# Fitting an antibody to a helix-turn-helix surface

This site asks a binder to handle two kinds of chemistry at once. Positively charged arginines and lysines sit among leucine, isoleucine and tyrosine side chains, so covering the greasy parts risks stripping water from charges that then need new partners.

The target is a helix-turn-helix domain-containing protein from Pseudomonadota, and the binder is an antibody Fv. Nothing here has been made or tested: the structures and binding effects are all computed.

Target sequence: MKDDKTPAPLAYSPLDAARRLGVGRSTIYELIKSGDLEVSKLGQRTLIHADSCDRVLEKFRVKSSSRA

Starting design: VH: EVQLVESGGGLVRPGRSLRLSCTVSGFTLSNYDMSWVRQAPGKGLEWISFISSKANGGTKEYAASVKGRFTISRDDSKNIAYLQMNSLKTEDTAVYYCTRGPNYGGSEDPGDGLDVWGQGTTVTVSS VL: DIQMTQSPSSLSASVGDRVTITCRTSQDNDGYLAWYQQKPGKAPKLLIFDADVLQTGVPSRFSGSGSGTVFTLTISSLQPEDFAAYYCQQMGIDTSTFGQGTRLEIK

The predicted pose of the binder on its target:
Amino acid sequence: MKDDKTPAPLAYSPLDAARRLGVGRSTIYELIKSGDLEVSKLGQRTLIHADSCDRVLEKFRVKSSSRA
Amino acid sequence: EVQLVESGGGLVRPGRSLRLSCTVSGFTLSNYDMSWVRQAPGKGLEWISFISSKANGGTKEYAASVKGRFTISRDDSKNIAYLQMNSLKTEDTAVYYCTRGPNYGGSEDPGDGLDVWGQGTTVTVSS
Amino acid sequence: DIQMTQSPSSLSASVGDRVTITCRTSQDNDGYLAWYQQKPGKAPKLLIFDADVLQTGVPSRFSGSGSGTVFTLTISSLQPEDFAAYYCQQMGIDTSTFGQGTRLEIK
């Protein structure tokens, strides 16, 4: 029995979130400021909630008609 | 204008105590973590203490060099942070800076650096 | 705790030069690294946080890069006002550490 998959992180550093979302580094802080990315503080560090990264992508999805 | 102003430095003999104050203006202290950083004459920067906001747990941390002798605190209603320095040693001689640490807030500037610094207050410990 | 080593300890450079300063950490710090500038008799000023994010108001000739245990500060075209000391800082969960500093002098 082997672990085929490492569980996705619950949170990212700002640097890792930028890499995951494919955006510029300052854009992460704009999204934090707008409330689109949710964060927690762990001591001195800001952690970005992974599920909020998913919600950012969904919120700004350009929708095409699947039958149109 | 965002400002931090330190006060309370001076010349003291070893074994004595001083209390430094950091008065903030232009932002709401309760939303921010705060730190103290010192710099001995001709030397580099040394992080010495940190206090988180109440929302972030109100935790306090210290560098090993000062732990047990220094106490960081804050009075958010007065917009003042403090560093109580007991049992002072000659190696505590430095300029002491208060700094604003990172914060999350919708209307604030988030970031994980020490983005605002006071001008510092000098503490000299000598016999 | 995480130890921090900057290199070089000092350097001389001319206006217009490209300058690179390196900060090495004893452990991976997850990109929680900042850079500061300090001029004589003045408080430090934040330049870069989270390894590569430029602080508001800092000229675009400053940039940061790196991950893992090696981070760099680059000044792409040195200006007279850039002659100063530079410090890196790693931000730990509990504690924090500054590098020993790099002195950038005009020559």

Binder residues carry HC (heavy chain) or LC (light chain), and unlabelled residues belong to the target. Numbering is sequential along each chain. Each step is compared with the reference, the best design so far.

Initially, the antibody's H3 and L2 loops meet the target helix bearing Arg25 and Tyr29, while L1, L3 and H2 gather around Lys41 through Thr46.

## Step 1: HC p.Gly106Tyr / LC p.Ile93Pro

Should this pair be a priority for synthesis?

Result: Not particularly; predicted binding is about the same.

Neither HC residue makes steady contact. LC Pro93 still lies against Leu42 and adds Arg45, but loses LC Ile93's backbone hydrogen bond with Gln44. Gains and losses may cancel, and the reference stays.

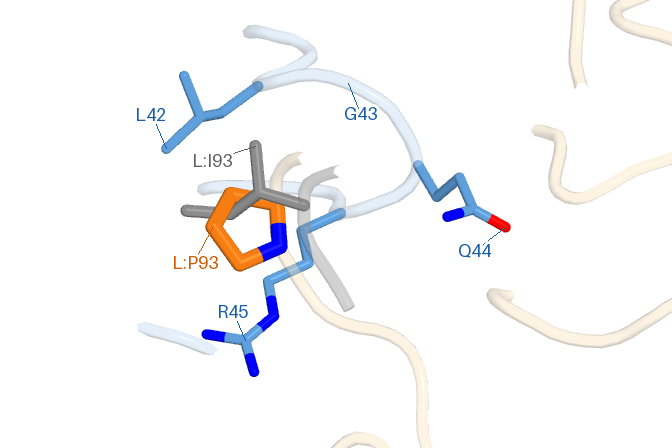
LC p.Ile93Pro beside target Leu42 through Arg45, with the old side chain gray, the new one orange and the target blue. Each close-up shows one of several predicted models, with close polar atoms joined by dashes; some don't hold up in repeat predictions, and the text doesn't count them.

## Step 2: HC p.Gly111Val / LC p.Asp52Tyr

Which way do these mutations shift affinity?

Result: Neither way; predicted affinity holds roughly level.

LC Tyr52 trades aspartate's salt bridge and backbone hydrogen bond to Arg25 for packing against Leu15 and Arg25, plausibly an even exchange. HC Val111 loses glycine's faint touch on Tyr29. Neither is kept.

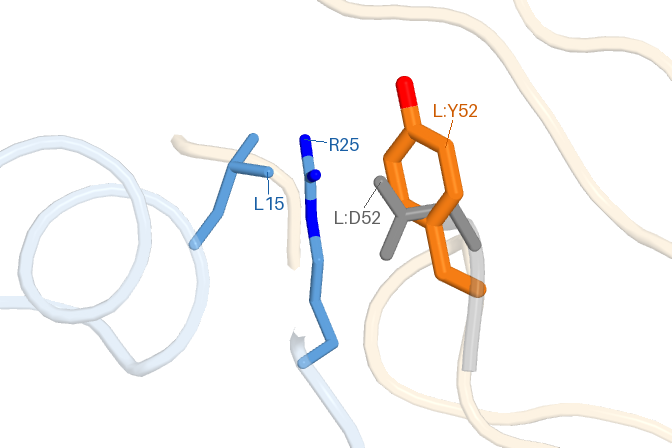
LC p.Asp52Tyr with target Leu15 and Arg25.

## Step 3: HC p.Gly106Arg / LC p.Ser96Arg

How do two arginines affect the favorability of binding?

Result: It is predicted to go down.

HC Gly106 has no steady contact, and LC Ser96 only grazes Gln44. The mutant cannot be placed reliably, so contacts offer no explanation, though extra positive charge may suit this basic site poorly. The pair is dropped.

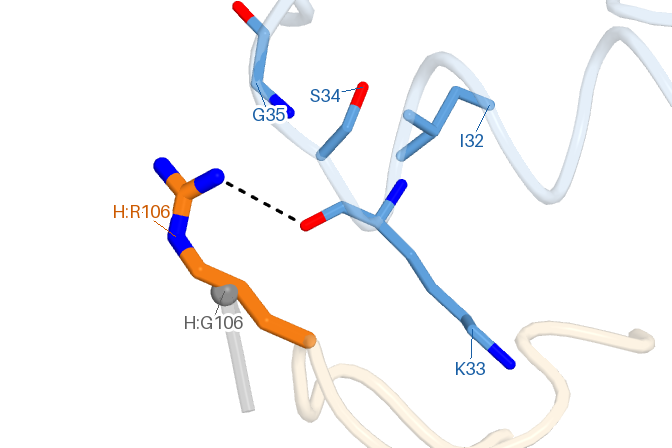
HC p.Gly106Arg with target Ile32 through Gly35.

## Step 4: LC p.Asn29Asp / LC p.Gly31Thr

Briefly, what does this pair do to binding?

Result: It leaves modelled binding much as it is.

LC Asp29 replaces a backbone hydrogen bond to Arg45 with a salt bridge. LC Thr31 hydrogen-bonds to Arg25, where glycine only brushes Leu15. Contacts with Gln44 lapse elsewhere, perhaps offsetting these gains, and the reference stands.

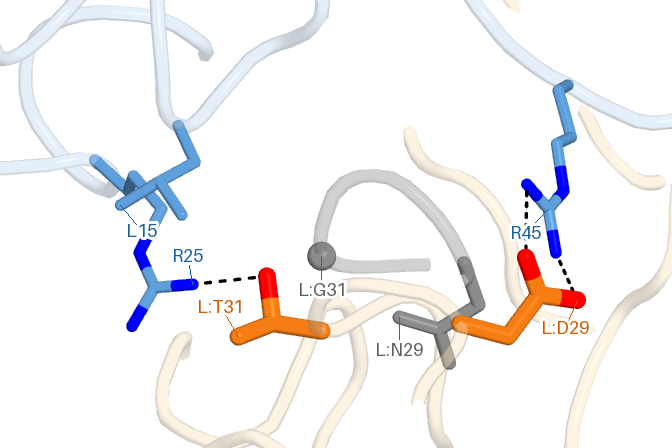
LC p.Asn29Asp / LC p.Gly31Thr with target Leu15, Arg25 and Arg45.

## Step 5: LC p.Ser96Tyr

How does this mutation change affinity?

Result: It is expected to lower it.

Serine sits at the edge of Gln44, and with tyrosine there is no dependable bound structure. Together with step 3, this suggests little room for bulk here. Serine stays.

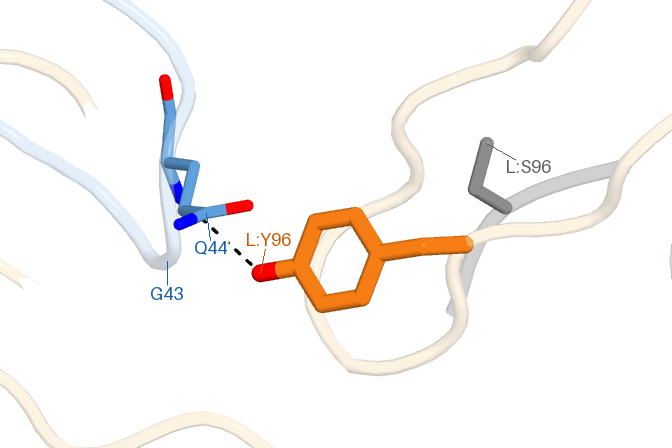
LC p.Ser96Tyr with target Gly43 and Gln44.

## Step 6: HC p.Ser53Asp / LC p.Met91His

Does this pair deserve priority?

Result: Yes; predicted binding rises.

HC Asp53 forms a salt bridge with Lys41, where serine has no steady partner. LC His91 keeps methionine's backbone hydrogen bond to Arg45 but not its packing against Gln44. The new charge pair is a plausible cause, although neither mutation is tested alone. Both enter the reference.

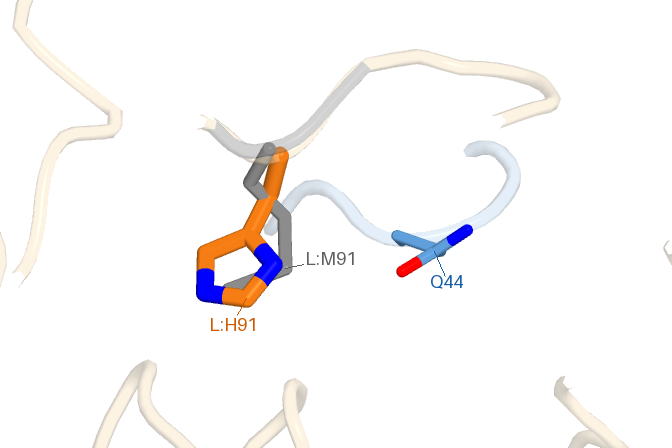
LC p.Met91His with target Gln44.

## Step 7: LC p.Gly31Ser

In which direction does affinity move?

Result: Upward, according to the prediction.

Glycine scarcely reaches Leu15 and Arg25, whereas LC Ser31 settles against Leu15. A small side chain may fill a gap beside the L1 loop. Threonine brings no net gain in step 4, but it is branched and comes with another mutation. Serine is carried forward.

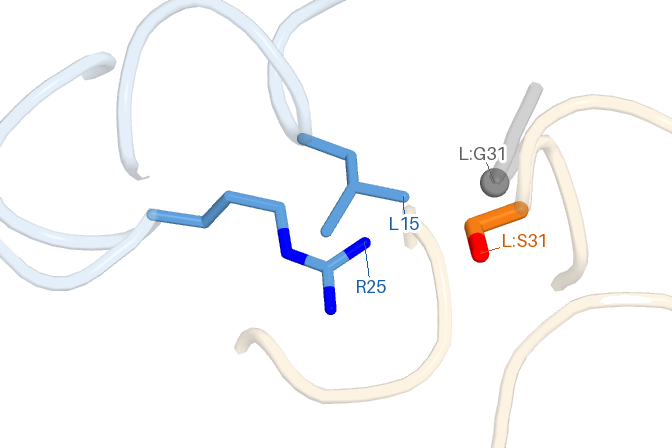
LC p.Gly31Ser with target Leu15 and Arg25.

## Step 8: HC p.Tyr104Ile / HC p.Gly111Leu

What happens to the favorability of binding?

Result: It is essentially unaffected in the model.

HC Tyr104 now rests against Val39, Lys41 and Thr46. Isoleucine instead meets Tyr29 and Thr46, adding a backbone hydrogen bond to the latter, an apparently comparable arrangement. HC Leu111, like glycine, only skims Tyr29. Neither is adopted.

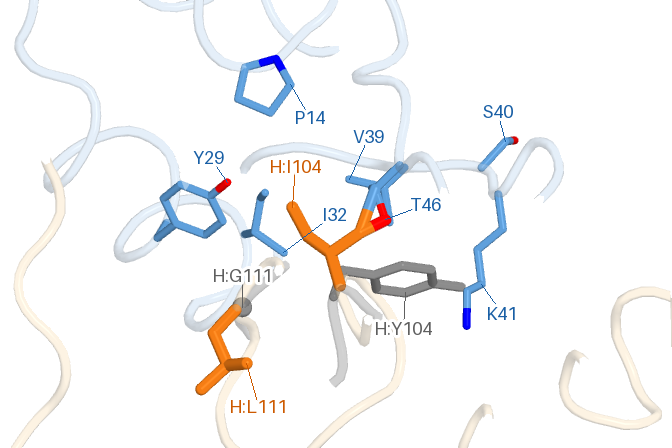
HC p.Tyr104Ile / HC p.Gly111Leu with target residues including Tyr29, Val39, Lys41 and Thr46.

## Step 9: HC p.Gly111Lys / LC p.Ser96Pro

How does binding respond?

Result: Predicted binding erodes sharply.

HC Lys111 finds no steady partner, and LC Pro96 grazes Gln44 as serine does. Despite some new contacts elsewhere, LC Asn29 and LC His91 lose backbone hydrogen bonds to Arg45, and LC Ile93 leaves Leu42. Proline may distort the L3 loop, though lysine could share the blame. Both are discarded.

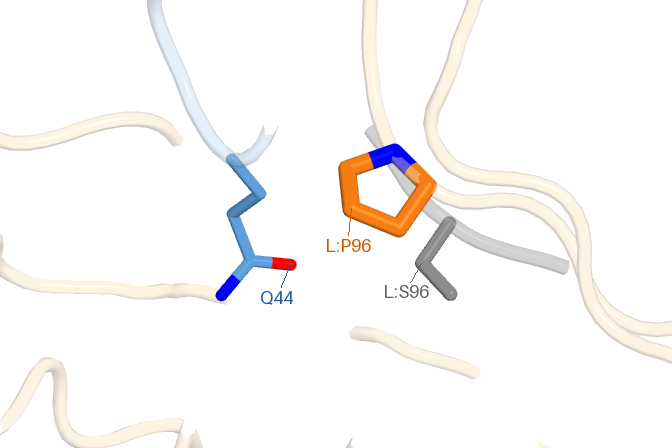
LC p.Ser96Pro with target Gln44.

## Step 10: HC p.Phe50Leu / LC p.Tyr32Arg

How does this pair change affinity?

Result: It lowers predicted affinity greatly.

In the reference, HC Phe50 covers Gly43 and Gln44. LC Tyr32 nestles against Ser13, Pro14 and Arg45 while hydrogen-bonding to the Thr46 backbone. The mutant has no trustworthy placement, so lost aromatic packing and repulsion from Arg45 are only possible causes. Both rings stay.

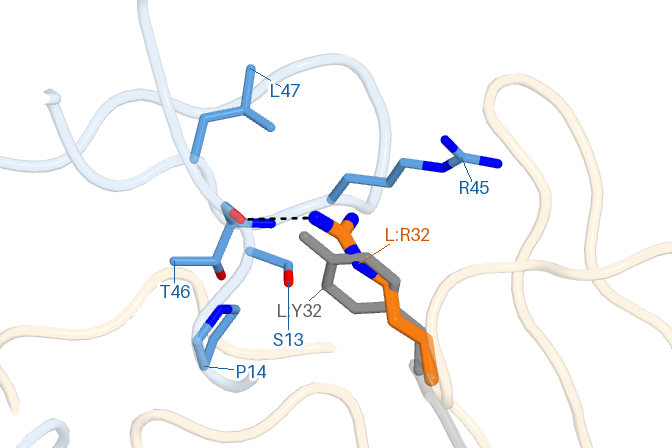
LC p.Tyr32Arg with target Ser13, Pro14 and Arg45 through Leu47.

## Step 11: LC p.Asp52Val / LC p.Ile93Tyr

Is this a variant to prioritize?

Result: Yes; computed binding strengthens.

LC Val52 packs against Arg25 in place of a salt bridge, and LC Asp50 takes over the charge pairing. LC Tyr93 retains isoleucine's contacts with Leu42 and the Gln44 backbone while adding Arg45. Extra packing with Arg25 still paired may explain the gain, but the two contributions cannot be separated. Both join the reference.

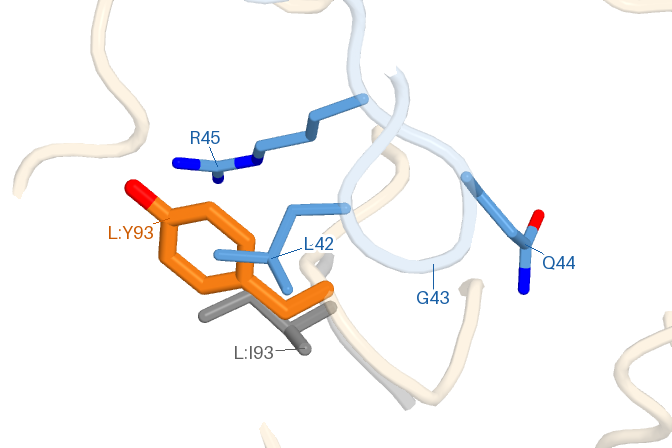
LC p.Ile93Tyr with target Leu42 through Arg45.

## Step 12: LC p.Phe49Tyr

Which way does an added hydroxyl push affinity?

Result: Neither way; expected affinity is about unchanged.

Either ring at this framework position leans on Tyr29, and the hydroxyl gains no hydrogen bond to the target. Phenylalanine remains.

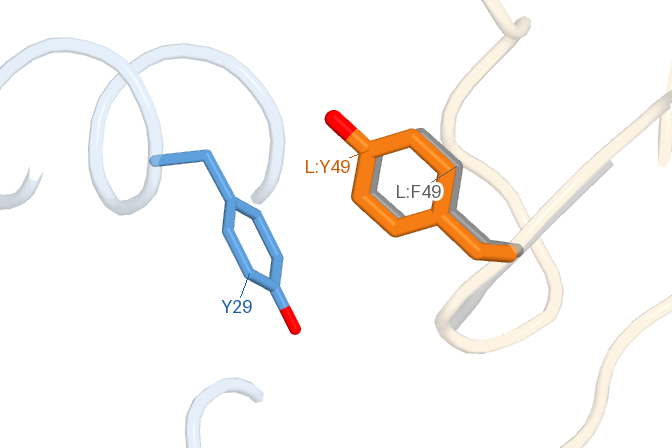
LC p.Phe49Tyr with target Tyr29.

## Step 13: LC p.Gly92Glu

How does glutamate affect the favorability of binding?

Result: It goes up in the model.

Glycine lightly touches Gln44 and Arg45, and glutamate only brushes Arg45, so direct contacts do not explain the gain. Longer-range attraction to the basic surface may help. Elsewhere, HC Asp33 and HC Pro102 replace HC Asn56 and HC Tyr104 against Lys41. This becomes the reference.

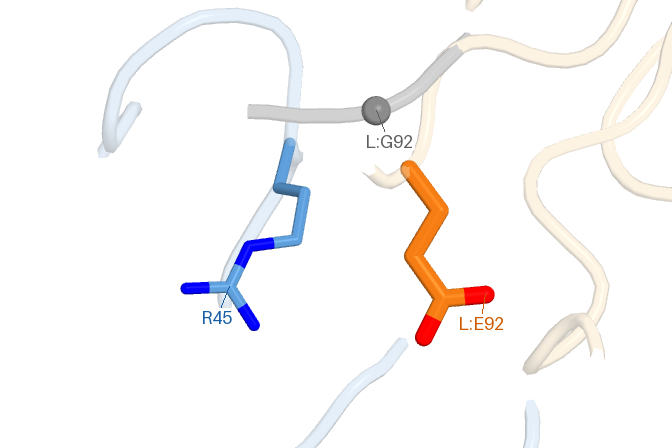
LC p.Gly92Glu with target Arg45.

## Step 14: LC p.Tyr32Phe

Put briefly, what does removing this hydroxyl do?

Result: It weakens predicted binding.

The ring still contacts Ser13, Pro14, Arg45 and Thr46, but the hydrogen bond to the Thr46 backbone disappears. That bond probably matters because a covered backbone group needs a partner in place of water. Tyrosine is retained.

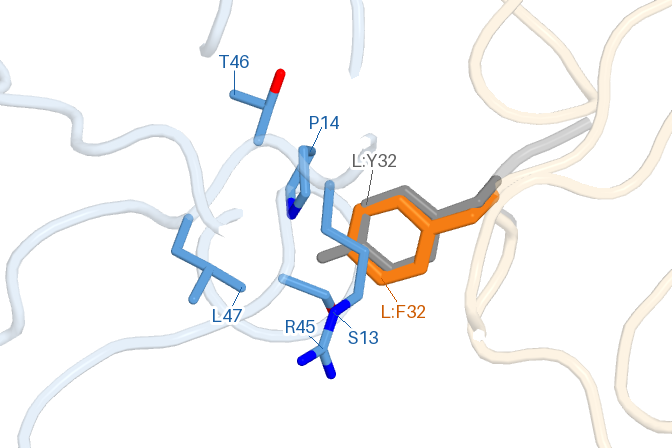
LC p.Tyr32Phe with target Ser13, Pro14 and Arg45 through Leu47.

## Step 15: LC p.Tyr32Lys / LC p.Tyr93Val

How do these mutations change affinity?

Result: They are predicted to lower it steeply.

LC Lys32 keeps only tyrosine's contact with Arg45, a residue of like charge. LC Tyr93 by now merely grazes Gln44, and valine restores the backbone hydrogen bond there, plus packing against Leu42 and Arg45. Lysine therefore seems the likelier cause, though it is not tested alone. The reference stands.

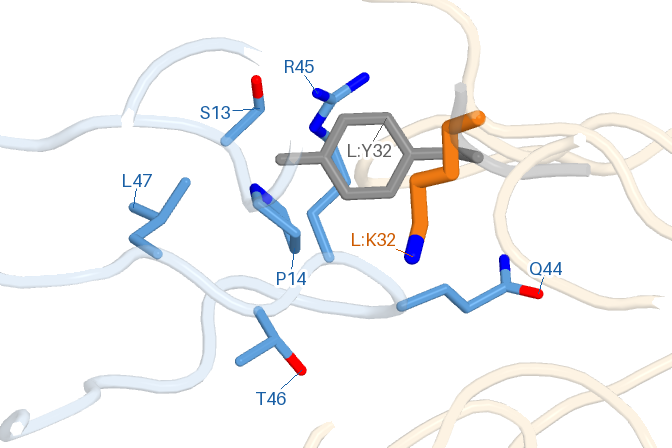
LC p.Tyr32Lys with target Ser13, Pro14 and Gln44 through Leu47.

## The resulting design

The best design comes from step 13 and is predicted to bind far better than the start, with a confidently modelled interface. It carries HC p.Ser53Asp / LC p.Gly31Ser / LC p.Asp52Val / LC p.Met91His / LC p.Gly92Glu / LC p.Ile93Tyr.

Final design: VH: EVQLVESGGGLVRPGRSLRLSCTVSGFTLSNYDMSWVRQAPGKGLEWISFISDKANGGTKEYAASVKGRFTISRDDSKNIAYLQMNSLKTEDTAVYYCTRGPNYGGSEDPGDGLDVWGQGTTVTVSS VL: DIQMTQSPSSLSASVGDRVTITCRTSQDNDSYLAWYQQKPGKAPKLLIFDAVVLQTGVPSRFSGSGSGTVFTLTISSLQPEDFAAYYCQQHEYDTSTFGQGTRLEIK

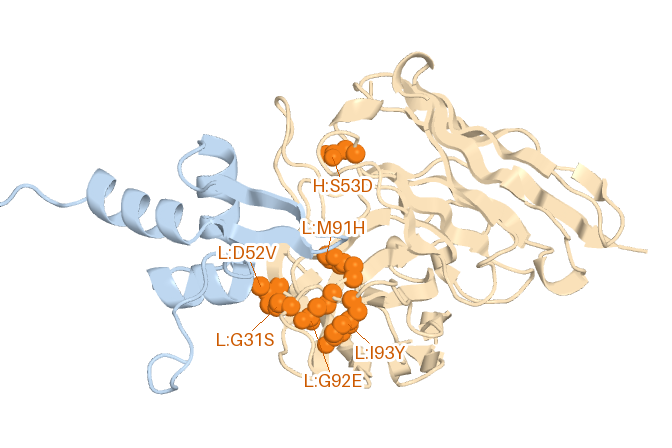
The final complex, with the target pale blue, the binder pale orange and side chains that differ from the start as orange spheres.

## What this target wants

The predictions favor acidic partners for the target's positive charges: HC Asp33 and HC Asp53 at Lys41, HC Asp109 at Lys33, and LC Asp50 at Arg25. Glutamate at LC 92 is also favored, without a salt bridge.

Packing comes from HC Phe50 over Gly43 and Gln44, and from HC Tyr104, HC Pro110, LC Phe49 and LC Val53 around Tyr29. Small LC Ser31 suits the space by Leu15. The clearest preference is tyrosine at LC 32, which supplies both a ring and a hydrogen bond to the Thr46 backbone.

The predictions argue against replacing that tyrosine or putting bulk, and possibly proline, at LC 96. Every variant adding lysine or arginine also fares worse, although each carries two mutations.